A single glutamate, standing out from a helix, takes hydrogen bonds from three consecutive residues of the nanobody we are about to follow. It belongs to our target, a DUF695 domain-containing protein from Kurthia. Every structure and binding effect here comes from computation, and none has been measured.

Here is the target: MGYVTYLGINFPVDDLTIAKDFNFHLNSEHTDRLALTTVQNEFLHTKYVYAIQLPGELDDLNPQAKIESPIDYELARESLALLILLLRNNLHANDFAAVYFCWFGDEEEKLLGAAEIDLLSSQIPEIHTEERFLIRFNK

And here is the starting binder: QLQLVESGGGLVQAGGSLRLSCTASGSANVQGWFRQGPGKEREFVAVILLISGSTYYVDSVKGRFTISRDNAKNTLYLQMNSLKSEDTAVYYCAAVRVSDTVDLYWGKGTRVTVSS

Numbering each chain sequentially, with no antibody scheme, that glutamate is E78, held by binder residues 50 to 52 in CDR2. Target A81, L82 and L85 form a hydrophobic patch, flanked by R77 and R88, while the binder's CDR3 runs alongside the target loop around I124. Each design is built on the best so far, which we call the template.

We begin in CDR3. With S99F, the modelled complex seems just as tightly bound. Serine only grazes target R77 and E126, and phenylalanine does the same, so the ring apparently finds nothing to settle against in this pose.

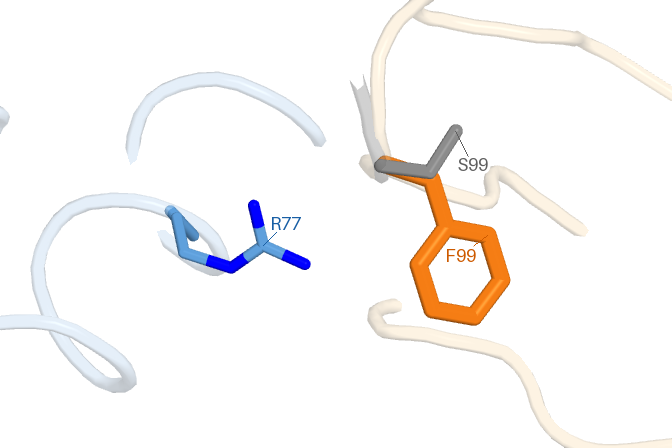
S99F near target R77, with the old side chain in gray, the new one in orange and the target in blue. The close-ups each come from a single predicted structure, whose polar contacts are dashed; the description keeps to bonds found in a majority of the models.

N29D/S52M/V98E/D100T leaves the nanobody a far weaker binder in prediction. Binder D29 and E98 both gain salt bridges to target R77, but D29 also sits near the like-charged target E74. M52 trades its hydrogen bonds to target E78 for packing on L75, and T100 loses the backbone pairing with target E126. These costs plausibly outweigh the bridges, though we cannot blame any one substitution.

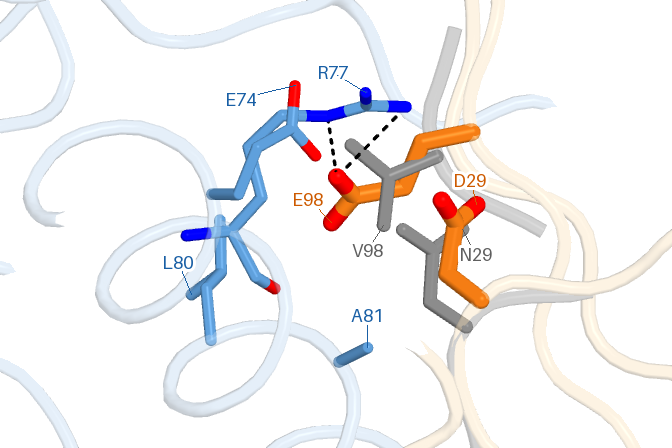
V98E and N29D beside target E74, R77, L80 and A81.

With S52A in place, the binder is predicted to match the template. Alanine gives up the hydroxyl's hydrogen bond to target E78 but keeps the backbone one, which suggests that the hydroxyl is dispensable.

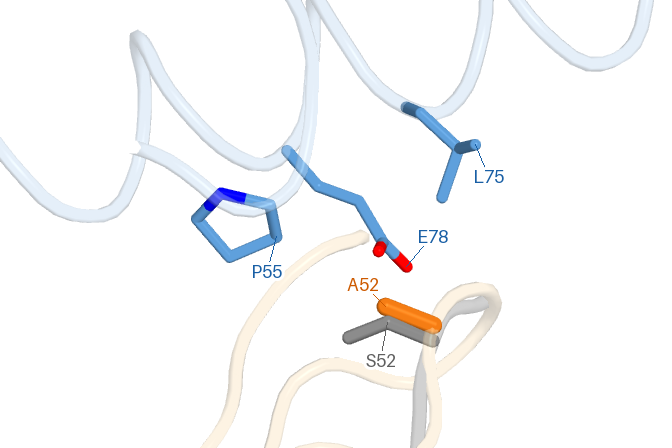
S52A with target P55, L75 and E78.

The bottom line on L104F, late in CDR3, is that computed binding is essentially unaffected. Leucine rests against target I84 and R88, and the larger ring also reaches L85 and I124. Touching more hydrophobic surface brings no evident reward here.

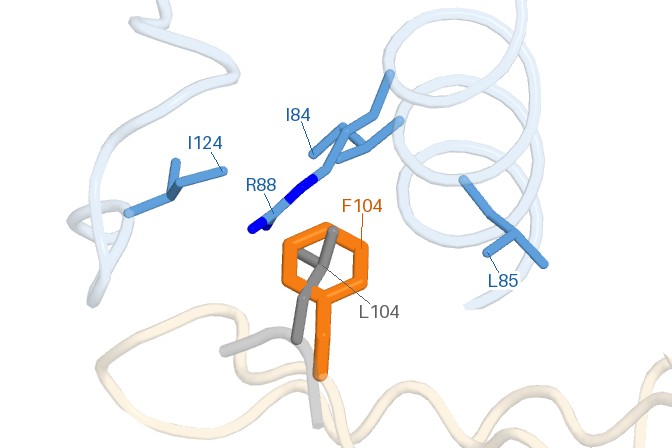
L104F among target I84, L85, R88 and I124.

For V47M/L49K/V98Y/S99Y, predicted affinity falls far below the template's. No reliable pose emerges, so we can reason only from the old contacts. Binder V47 and L49 both lie against target L82, and V98 against target R77. A charge in that hydrophobic patch, along with several bulkier side chains, may spoil the fit.

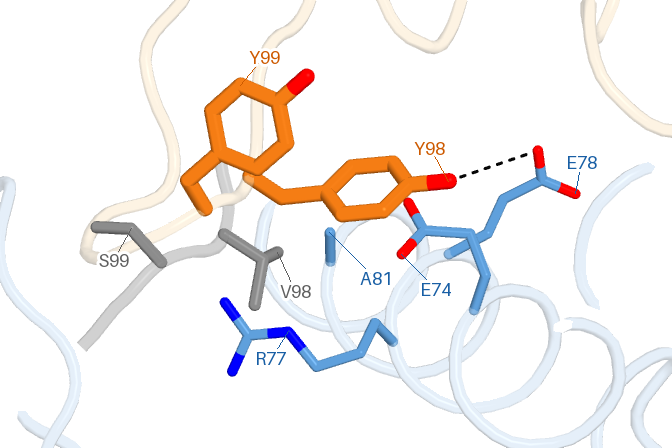
V98Y and S99Y with target E74, R77, E78 and A81.

The computed binding call for I51V, in CDR2, is no real change. Valine is one carbon smaller, yet it keeps the packing on target L75 and E78 and the backbone hydrogen bond to E78, and it adds contact with E74. Our template is still the starting sequence.

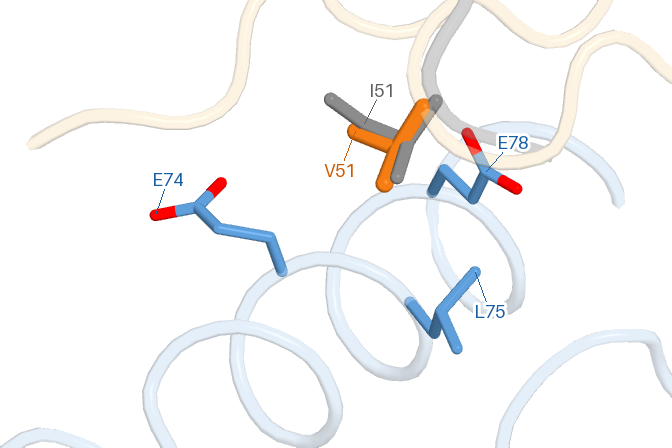
I51V beside target E74, L75 and E78.

With L104E, the modelled complex seems more tightly bound. Where leucine simply leaned on target I84 and R88, glutamate lies against L85 and R88, forms a salt bridge with R88 and hydrogen-bonds to N89. Since phenylalanine made no difference here, the likely lesson is that this polar end of the helix prefers a complementary charge to extra bulk. This design becomes the template.

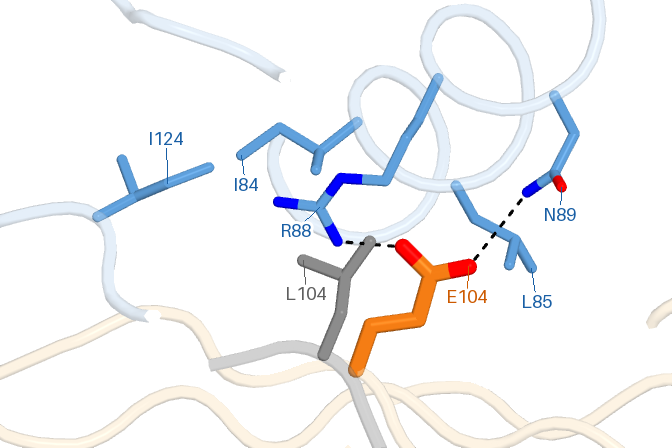
L104E with target I84, L85, R88, N89 and I124.

V30N/L50N/S52D/V98T is expected to leave a much weaker binder, and its pose is too uncertain to read. In the template, V30 of CDR1 touches target E78 and A81, V98 touches target R77, and L50 and S52 hydrogen-bond to target E78. The design makes three hydrophobic side chains polar and puts an acid beside that glutamate, any of which could hurt.

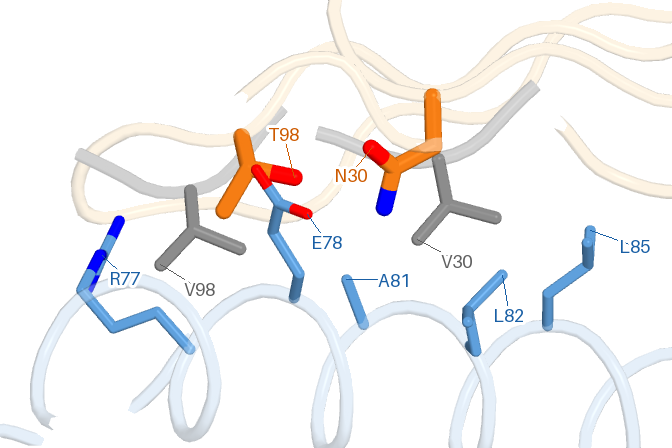
V30N and V98T with target R77, E78, A81, L82 and L85.

With V30Y/L50K/A94Y/D100Y in place, the binder is predicted to underperform the template by a wide margin. Again there is no trustworthy pose. Binder V30 sits against the target helix and A94 just brushes target L85, so tyrosines there may crowd the interface, but we cannot separate their effects from the others.

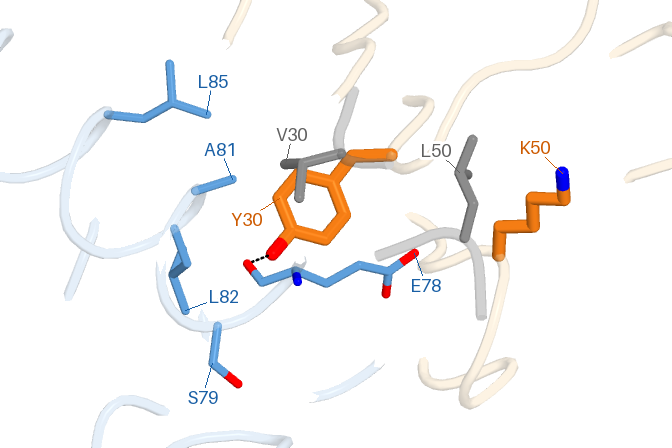
V30Y and L50K with target E78, S79, A81, L82 and L85.

For L50F, the upshot is that predicted binding stays about where it was. Both residues hydrogen-bond to target E78 through the backbone, which probably explains why exchanging one hydrophobic side chain for another matters so little.

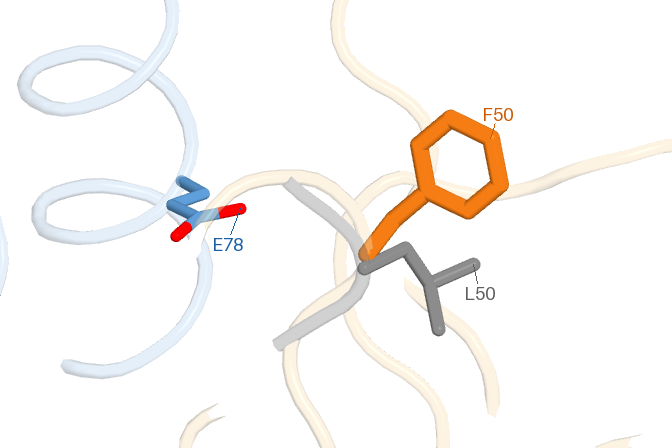
L50F next to target E78.

For V30A/I51L/S52A/E104L, computed affinity is diminished relative to the template. Restoring leucine at binder position 104 removes the salt bridge to target R88 and the hydrogen bond to N89. A30 retains only a glancing contact with target A81, A52 lacks the hydroxyl bond to target E78, and L51 keeps its hold on the helix. The reversal at 104 is the natural suspect, because we have seen that exchange on its own.

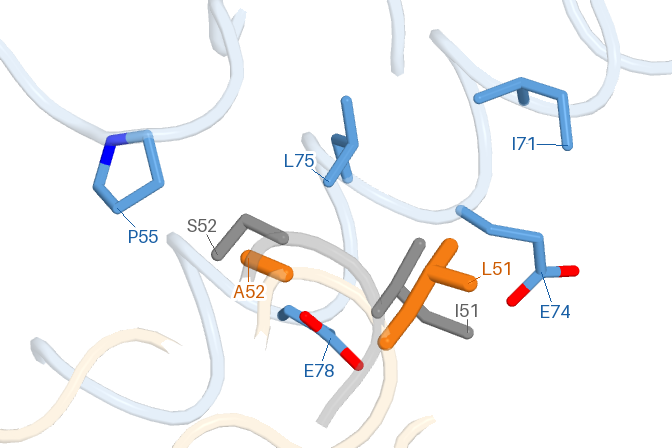
I51L and S52A with target P55, I71, E74, L75 and E78.

The predicted call for D100R/T101S/V102Q/D103T is a loss of binding. In the template, binder D100 and V102 pair backbone to backbone with target E126 and I124. Both pairings disappear, and binder T103 instead pairs with target S122 and rests on I124. The like-charge encounter with target E126 is gone, but that apparently does not pay for the rearranged loop.

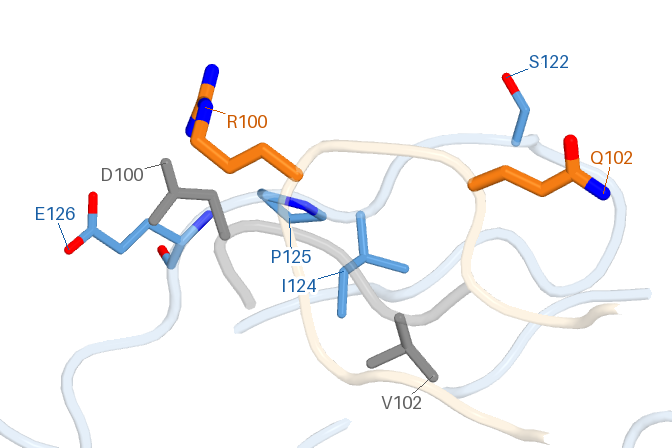
V102Q and D100R with target S122, I124, P125 and E126, the old binder laid onto the new pose.

With I51L alone, the complex seems more tightly bound in the model. Both isomers lie against target E74 and L75 and make the backbone hydrogen bond to E78, so the contacts do not explain the gain. Perhaps leucine, branching farther from the backbone than isoleucine or valine, sits more comfortably. I51L joins L104E in the template.

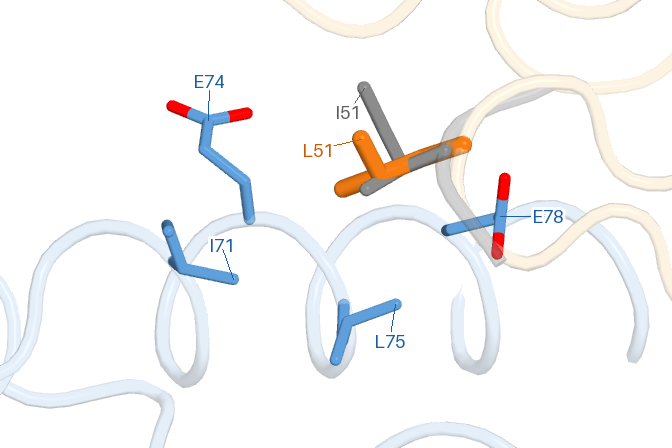
I51L beside target I71, E74, L75 and E78.

N29D, in CDR1, leaves an about equally good binder by prediction. Asparagine and aspartate both merely skim target E78, and the new charge finds no partner. We keep the template as it is.

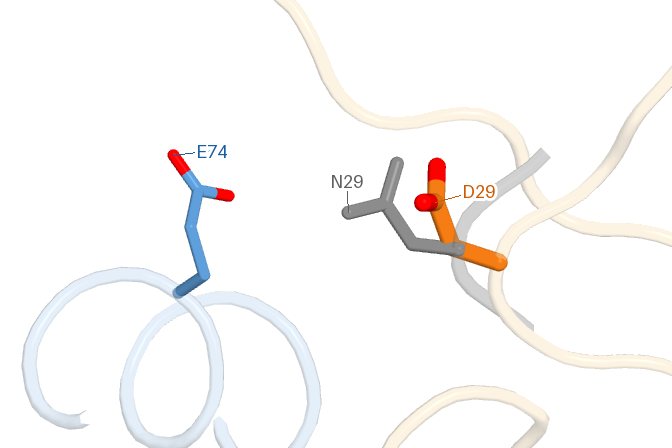
N29D near target E74.

With N29D/V30A/S52A/S99F in place, the binder is predicted to outbind the template. Binder D29, where asparagine hardly made contact, now forms a salt bridge with target R77. Position 99 exchanges a backbone hydrogen bond to R77 for a largely hydrophobic pocket of target L61, L80, P125, E126 and I127, a good home for an aromatic ring. A52 loses the hydroxyl bond to target E78, keeps the backbone one and meets target P55. A30, like the valine in this template, only grazes the helix.

Notice that N29D, S52A and S99F were each neutral alone, the last two on an earlier template, and V30A was never tried alone. Smaller side chains may let the binder settle so that the ring and the charge can engage, but the credit belongs to the group, and we carry all four forward.

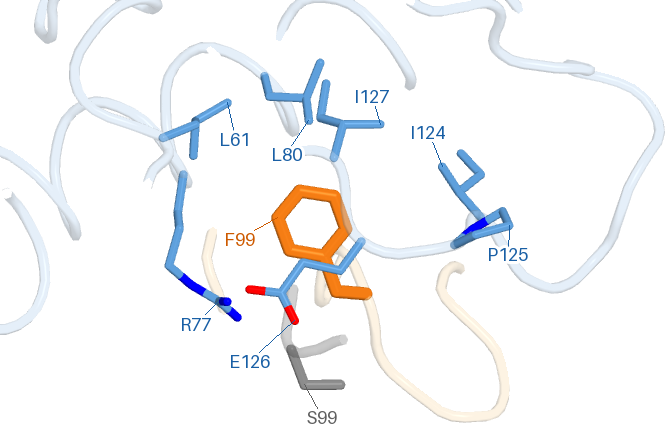
S99F with target L61, R77, L80, I124, P125, E126 and I127, the old binder laid onto the new pose.

The best design overall is therefore N29D/V30A/I51L/S52A/S99F/L104E. It is predicted to bind far better than the start, with a confidently modelled interface.

Here is its sequence: QLQLVESGGGLVQAGGSLRLSCTASGSADAQGWFRQGPGKEREFVAVILLLAGSTYYVDSVKGRFTISRDNAKNTLYLQMNSLKSEDTAVYYCAAVRVFDTVDEYWGKGTRVTVSS

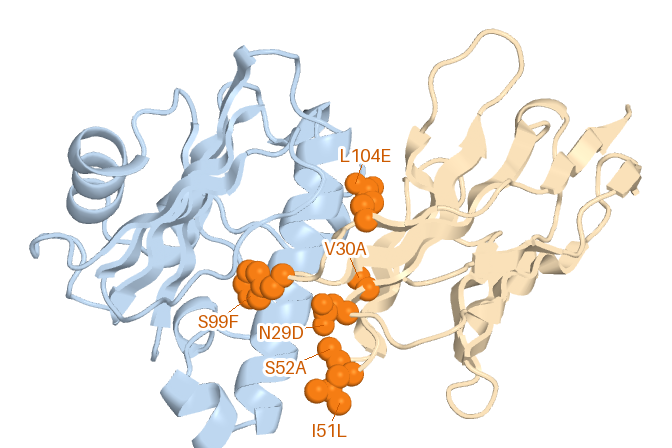
The whole final complex, with the target in pale blue, the binder in pale orange and side chains that differ from the start as orange spheres.

So what does this target want? The predictions favor a binder whose backbone at 50 to 52 grips target E78, with leucine at 51 and a small residue at 52. They favor hydrophobic cover for target A81, L82 and L85, supplied by binder F34, V47, L49, Y56 and V96, with V98 against target R77 and L80. Around that core they favor complementary charges, most clearly binder E104 facing target R88, while binder D59 and K62 pair with target K20 and D21. An acid at 29 for target R77 and an aromatic ring at 99 for the pocket by target L80 are favored in combination, alongside alanines at 30 and 52.

The warnings are less certain, since they come from grouped substitutions. The predictions argue against putting charge or bulk into the hydrophobic core, disturbing the backbone grip on target E78, and rewriting wholesale the stretch of CDR3 that pairs with the target loop.